Client: What surface does this nanobody cover on its target, the bacterial sensory rhodopsin transducer?

Target: MNQEIGRTLWVFPGGNIPSTSTGPEPEYTSRDELCILNVCETDASLEMTIYHSDGDPVGPYPVQVAAQRVRHVRVNDLIDPQAVFLGEPYGVVIRSDVPVFVQVTRLDTRRGGLSGMTTMGFAPD

Starting nanobody: QLQLVESGGGLVQAGGSMRLSCAASRNVADWSMGWHRQAPGKQRELVAKIFLRTTYYADSVKGRFTISRDNTKNTVYLQMNSLKVEDTAVYYCAALENGKYDWYWGQGTQVTVSS

Here is the predicted structure of the unmutated complex.
Amino acid sequence: MNQEIGRTLWVFPGGNIPSTSTGPEPEYTSRDELCILNVCETDASLEMTIYHSDGDPVGPYPVQVAAQRVRHVRVNDLIDPQAVFLGEPYGVVIRSDVPVFVQVTRLDTRRGGLSGMTTMGFAPD
Amino acid sequence: QLQLVESGGGLVQAGGSMRLSCAASRNVADWSMGWHRQAPGKQRELVAKIFLRTTYYADSVKGRFTISRDNTKNTVYLQMNSLKVEDTAVYYCAALENGKYDWYWGQGTQVTVSS
Repeated sequence: MNQEIGRTLWVFPGGNIPSTSTGPEPEYTSRDELCILNVCETDASLEMTIYHSDGDPVGPYPVQVAAQRVRHVRVNDLIDPQAVFLGEPYGVVIRSDVPVFVQVTRLDTRRGGLSGMTTMGFAPD
Repeated sequence: QLQLVESGGGLVQAGGSMRLSCAASRNVADWSMGWHRQAPGKQRELVAKIFLRTTYYADSVKGRFTISRDNTKNTVYLQMNSLKVEDTAVYYCAALENGKYDWYWGQGTQVTVSS
């Protein structure tokens, strides 16, 4: 395969980590996850910026994904420079030095329920 | 198209410091810029990389080396502190245009750390 595929800019405007969790930790912890696939033969360096409803954007949050690997990043686990509040809307912009694919997933275990969603990010040209 | 010119290499005693510079012939502010090194008989390895505000370091140099850039001069730097004999290598500046997969390489600069 001689062609690089994927994109270097990804946007997810609909972030929201559910505010509570039920069930065994950590597998039932309500969460947003960014799932990043690097099919390139070069390690990917990514920079994430979190946008808030009522504050300045926060970042960068650095992420590395080794060549020909996938990495799942829990948004709940981002703490440096700042934690992402539970139950608050946020958007995320991700820039990568090599092309990648980015999917977001959510697990919601509030009130003893179990629901999930997933979507690919928007990658503007 | 893009030329990369390294400078700052040479001989230094173990425990010493040295700063490498790499000047790019055009604007590289949104490119991934890095330093690789190749010791005798070894494969070239990534030492440090900077993309936008994000930096990466090989484990062998964390806490001792610092990569930085000055976008007004199209220049990337590698500050090397607490140098060890095993840091002896040819150091290459490398650049990757965002969204591309072909690296541009400098000619390399020798760093020799003596005990």

Consultant: It covers strands bearing target S45, E47, Q64 and R95, plus loops around D43, D97 and the N-terminus. Numbering runs sequentially along each chain, without an antibody scheme. All structures and binding effects here are computed, and none has been checked by experiment.

Client: The first candidate is Y56V, in CDR2, where the tyrosine rests against target Q64. What happens?

Consultant: It is predicted to strengthen binding and becomes the working design. Valine only grazes target S45 and Q64. Binder T54 gains contacts with target E47, while binder R53 loses its salt bridge there. A smaller side chain may let the loop settle differently.

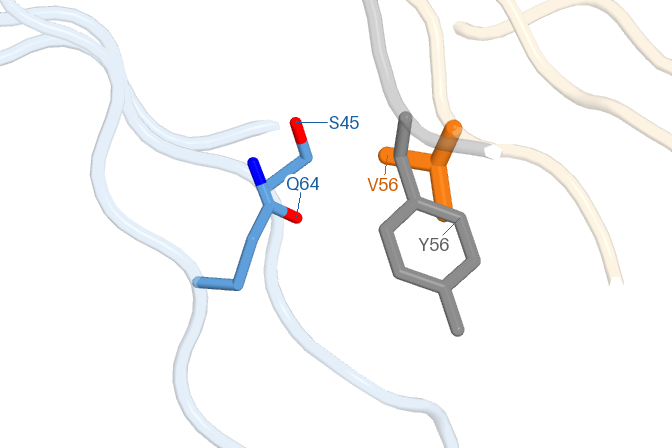
Y56V beside target S45 and Q64, with the old side chain gray, the new one orange and target residues blue. The close-ups each come from a single predicted structure, whose polar contacts are dashed; a bond that most other predictions lack is treated as absent in the text.

Client: And T55P, next door, where threonine has no lasting target contact?

Consultant: This replacement is computed to be favorable and is carried forward. Proline makes no lasting contact either, so contacts don't explain the gain. It may restrain the backbone in a useful shape.

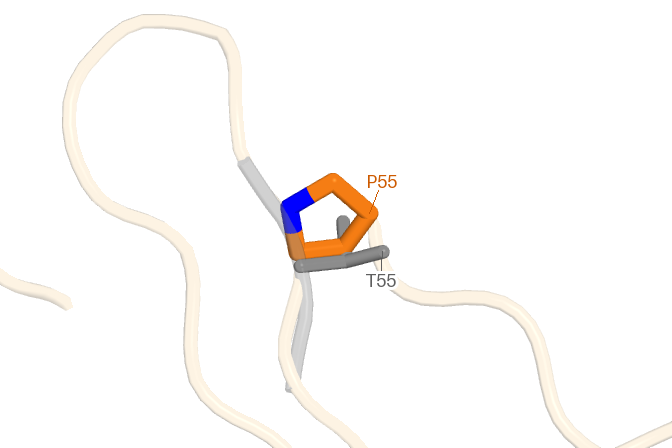
T55P, with no target residue near enough to draw.

Client: In CDR3, Y101 now lies against target M1, N2, Q3, C40 and P99 and hydrogen-bonds to the I5 backbone. What about Y101R?

Consultant: Predicted binding is essentially unchanged, so tyrosine stays. Arginine touches target C40 and forms a salt bridge with E4, perhaps offsetting the lost packing.

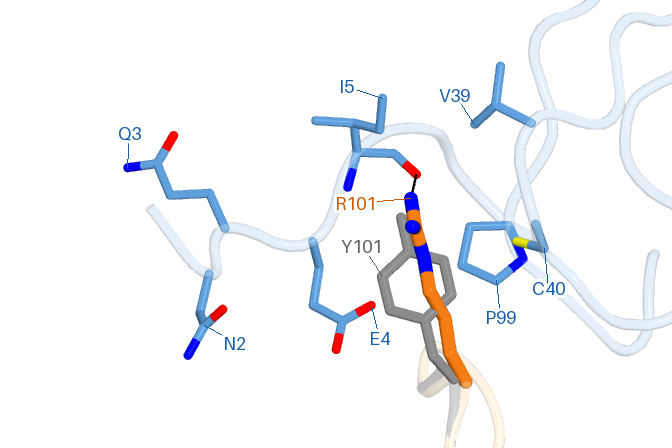
Y101R near target E4, C40 and P99.

Client: Suppose V56Y+Y101R, also replacing the valine that grazes target S45 and Q64?

Consultant: The pair is predicted to weaken binding and is dropped. Tyrosine meets target Q64 again, while arginine contacts C40 and the I5 backbone. Since Y101R alone is neutral, suspicion falls on V56Y.

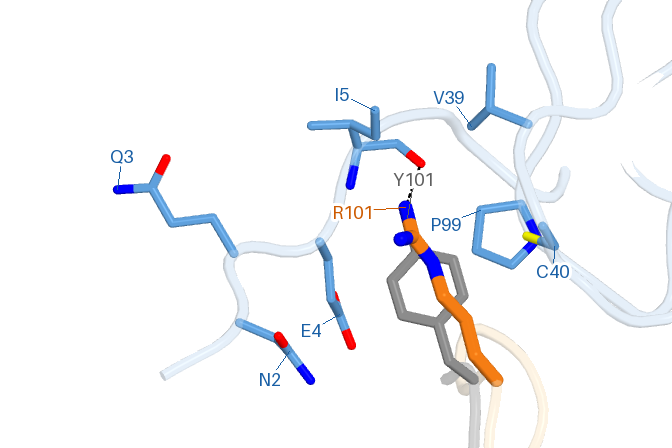
Y101R, from the paired candidate, near target I5 and C40.

Client: Binder T54 hydrogen-bonds to target E47 through backbone and side chain, and CDR3's N98 bonds to target T8. How does T54Q+N98R fare?

Consultant: It is computed to be strongly unfavorable. Glutamine trades the E47 bonds for packing on target P62, while arginine still bonds to T8. Losing those E47 bonds is a plausible cause, though neither replacement is isolated.

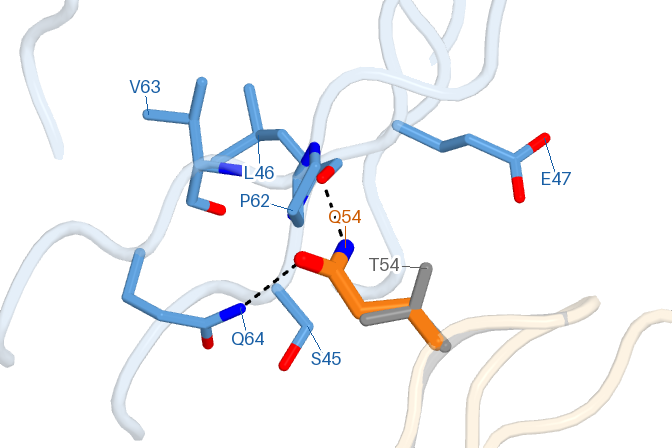
T54Q near target E47 and P62.

Client: What of R53S? This CDR2 arginine leans on target P60, and its backbone bonds to E47.

Consultant: The prediction is level, and arginine stays. Serine keeps the backbone bond and adds its own hydrogen bond to target E47, which may compensate for leaving P60.

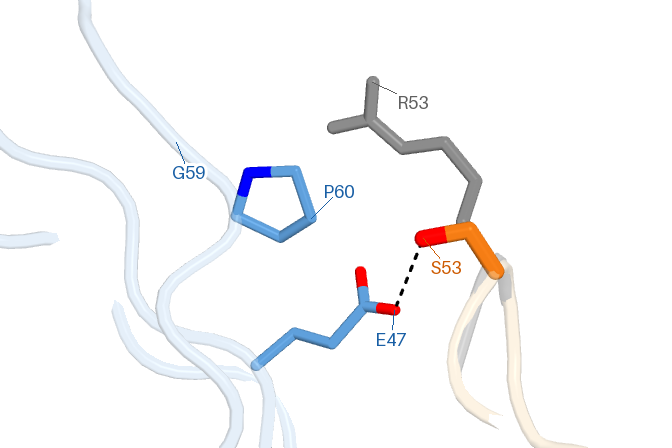
R53S near target E47, G59 and P60.

Client: CDR1's S32 nestles against target D97 and hydrogen-bonds to it, while CDR3's G99 skims target T8 and P99. What does S32T+G99I do?

Consultant: It is predicted to weaken binding sharply. Threonine hardly reaches D97, isoleucine only brushes T8, and binder N98 loses its T8 bond. Either the lost D97 bond or the loss of glycine's flexibility could be responsible.

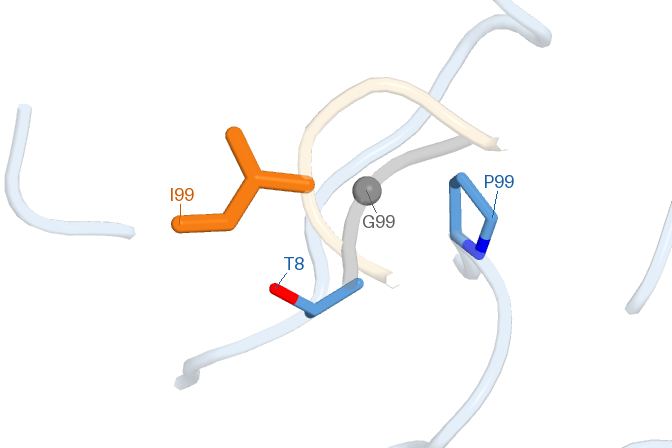
G99I near target T8 and P99.

Client: And V56K, putting a charge where valine lightly touches target S45 and Q64?

Consultant: That is computed to be unfavorable, although lysine forms a salt bridge with target D43. The ion pair may not repay the cost of ordering and partly desolvating a long side chain.

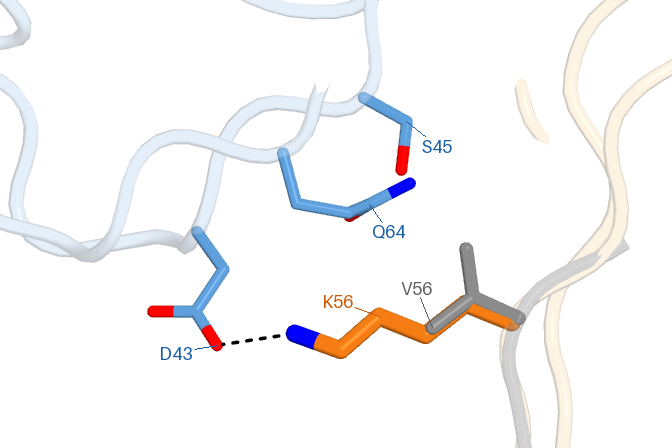
V56K near target D43, S45 and Q64.

Client: What about V56Y alone, at that same light contact?

Consultant: Restoring tyrosine is predicted to weaken binding, so valine remains. The ring merely skims target D43, S45 and Q64. Compact, beta-branched valine may support the local backbone better than tyrosine or lysine.

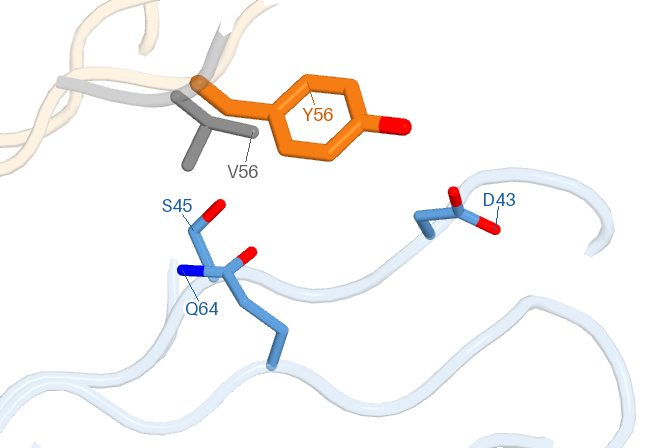
V56Y near target D43, S45 and Q64.

Client: CDR2's L52 lies across target E47 and R95. How does L52R compare?

Consultant: It is computed to be neutral and isn't kept. Arginine retains both contacts and forms a salt bridge with E47, but sits near the positive R95, so attraction and repulsion may cancel.

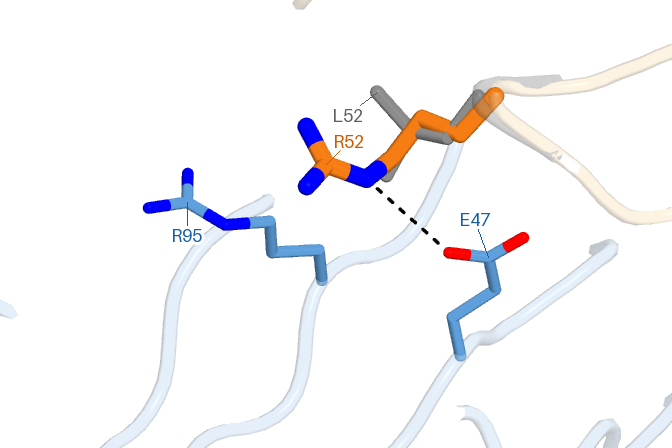
L52R near target E47 and R95.

Client: In CDR3, L96 rests on target V98, and N98 bonds to target T8. What follows from L96E+N98F?

Consultant: This candidate is predicted to weaken binding greatly. Glutamate gives up a hydrophobic contact and brings negative charge near target D97, while phenylalanine touches T8 without a hydrogen bond. Both could contribute.

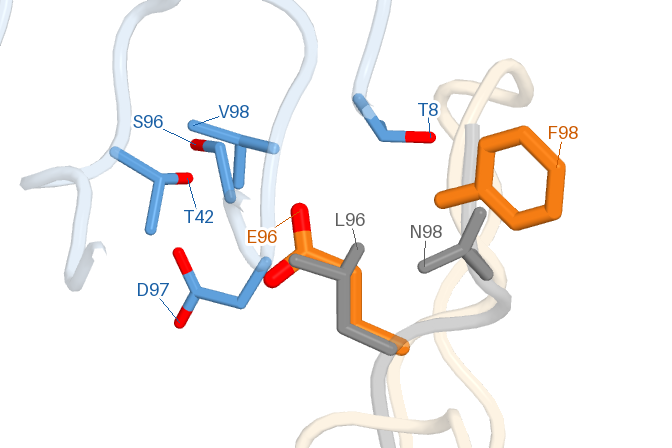
L96E+N98F near target T8, D97 and V98.

Client: And T54H, replacing the threonine that bonds to and presses on target E47?

Consultant: It is computed to be unfavorable. Histidine preserves those interactions and also reaches target P60 and P62, so the contacts don't account for the result. Small threonine may simply fit the loop better.

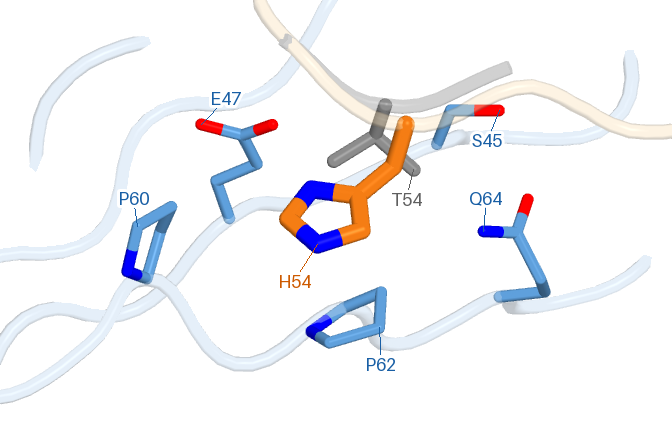
T54H near target E47, P60 and P62.

Client: Y101F removes the hydroxyl from the ring lying against the target's N-terminus, C40 and P99. Does that matter?

Consultant: Predicted binding holds about steady, and tyrosine stays. Phenylalanine sits against target E4, C40 and P99 without the I5 backbone bond, suggesting the hydroxyl is dispensable.

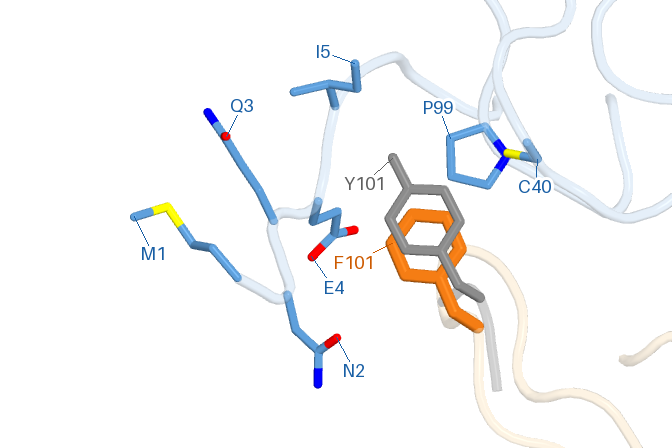
Y101F near target E4, I5, C40 and P99.

Client: What about W31D+L96I? CDR1's W31 has no persistent target contact, and binder L96 rests on target V98.

Consultant: Together they are predicted to strengthen binding, and both join the working design. Aspartate has no persistent contact, and isoleucine still meets V98. Binder D30 gains a salt bridge with target R95, and binder Y101 gains a backbone bond to target T42 while leaving P99. That bridge also appears in unfavorable candidates, so it is an incomplete explanation, and neither replacement can take sole credit.

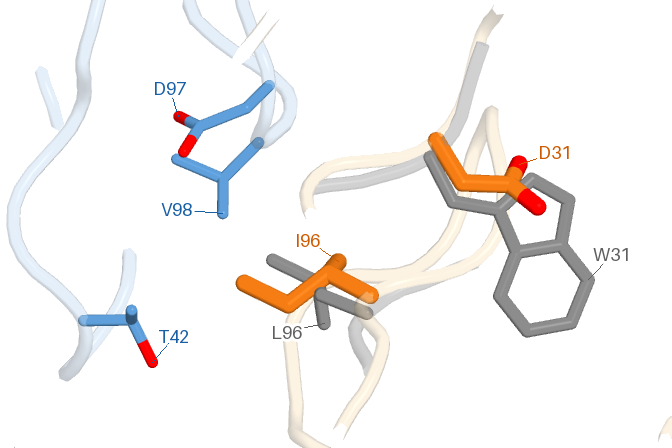
W31D+L96I, shown with target T42, D97 and V98.

Client: Binder N98 now only brushes target T8, and binder K100 skims target E4, D97, V98 and P99. What does N98I+K100E give?

Consultant: No clear change is predicted, so neither is kept. Both new side chains remain in faint contact, which may explain why even a charge reversal is tolerated.

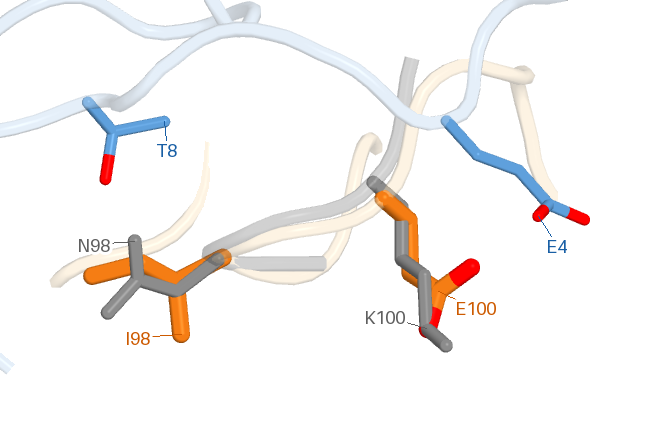
N98I+K100E near target E4 and T8.

Client: Binder Y101 currently touches target N2, E4 and C40, with hydrogen bonds to N2 and T42. How about Y101L?

Consultant: Leucine is computed to be unfavorable. It contacts target C40 and P99 but makes neither bond, and binder I96 slips off target V98. It may be too short to reach the target's N-terminal segment.

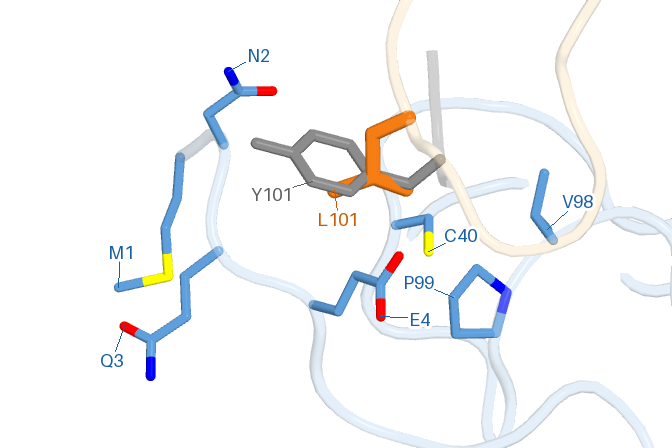
Y101L near target N2, E4, C40 and P99.

Client: And Y101W, starting from those same tyrosine contacts?

Consultant: Predicted binding is comparable, leaving the working design as it is. Tryptophan lies against target E4 and C40, with backbone hydrogen bonds to E4 and T42. Its large ring apparently spans the site as tyrosine does.

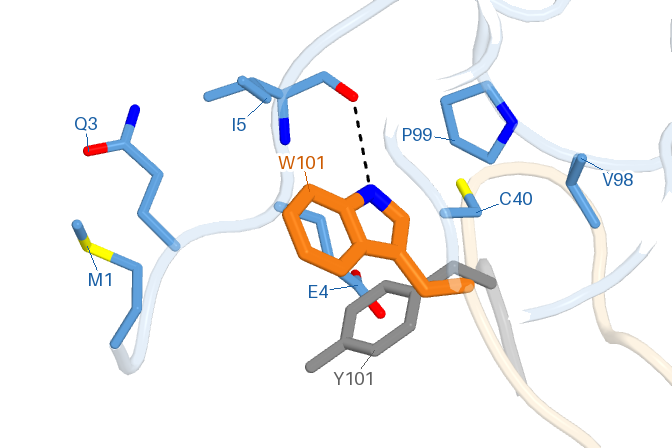
Y101W near target E4 and C40.

Client: What does S32T do alone, where serine sits hydrogen-bonded against target D97?

Consultant: It is predicted to weaken binding severely. Threonine loses the bond and scarcely touches D97, and binder T54 leaves target P62. The extra methyl probably keeps the hydroxyl from its proper position, which could also explain S32T+G99I.

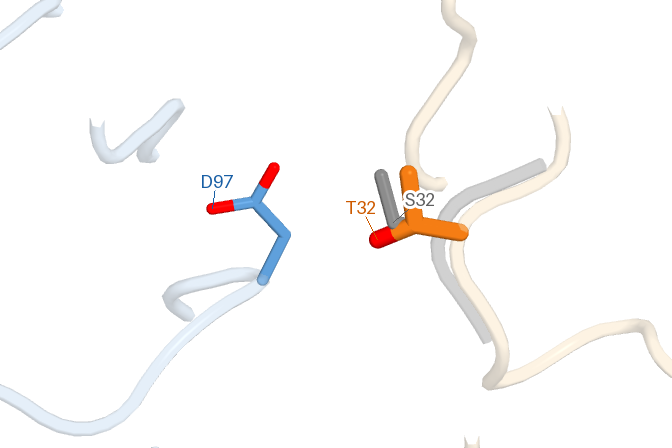
S32T near target D97.

Client: Which design ranks highest overall?

Consultant: The one carrying W31D+T55P+Y56V+L96I, which is predicted to bind far more strongly than the start, with a confidently modeled interface.

Its sequence: QLQLVESGGGLVQAGGSMRLSCAASRNVADDSMGWHRQAPGKQRELVAKIFLRTPVYADSVKGRFTISRDNTKNTVYLQMNSLKVEDTAVYYCAAIENGKYDWYWGQGTQVTVSS

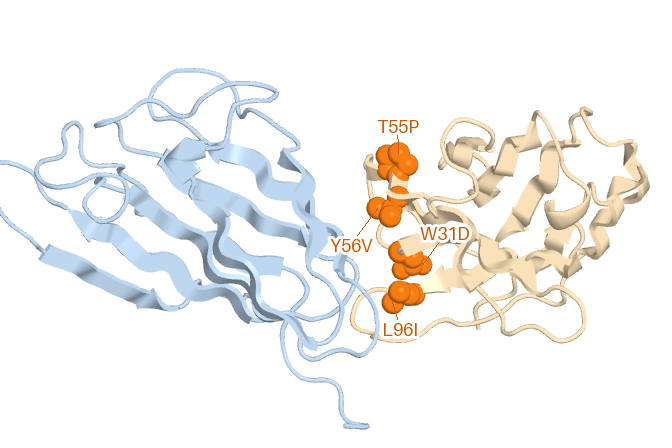
The final complex, with the target pale blue, the binder pale orange and side chains differing from the start as orange spheres.

Client: So what does this target want from a binder?

Consultant: The predictions favor closely fitted polar partners for two target acids. Target D97 takes a hydrogen bond from binder S32 and a salt bridge from K49, while target E47 takes bonds from binder T54 and the R53 backbone. Binder F51 and L52 cover the surface around target R95, which pairs with binder D30.

They also favor a hydrophobic side chain at binder position 96 against target V98, compact valine at 56 beside proline at 55, and an aromatic or long side chain at 101 that reaches both target C40 and the N-terminal segment.

They argue against threonine at binder position 32, larger residues at 54 or 56, leucine at 101 and, less certainly, an acid at 96. An added salt bridge alone is no assurance of stronger predicted binding.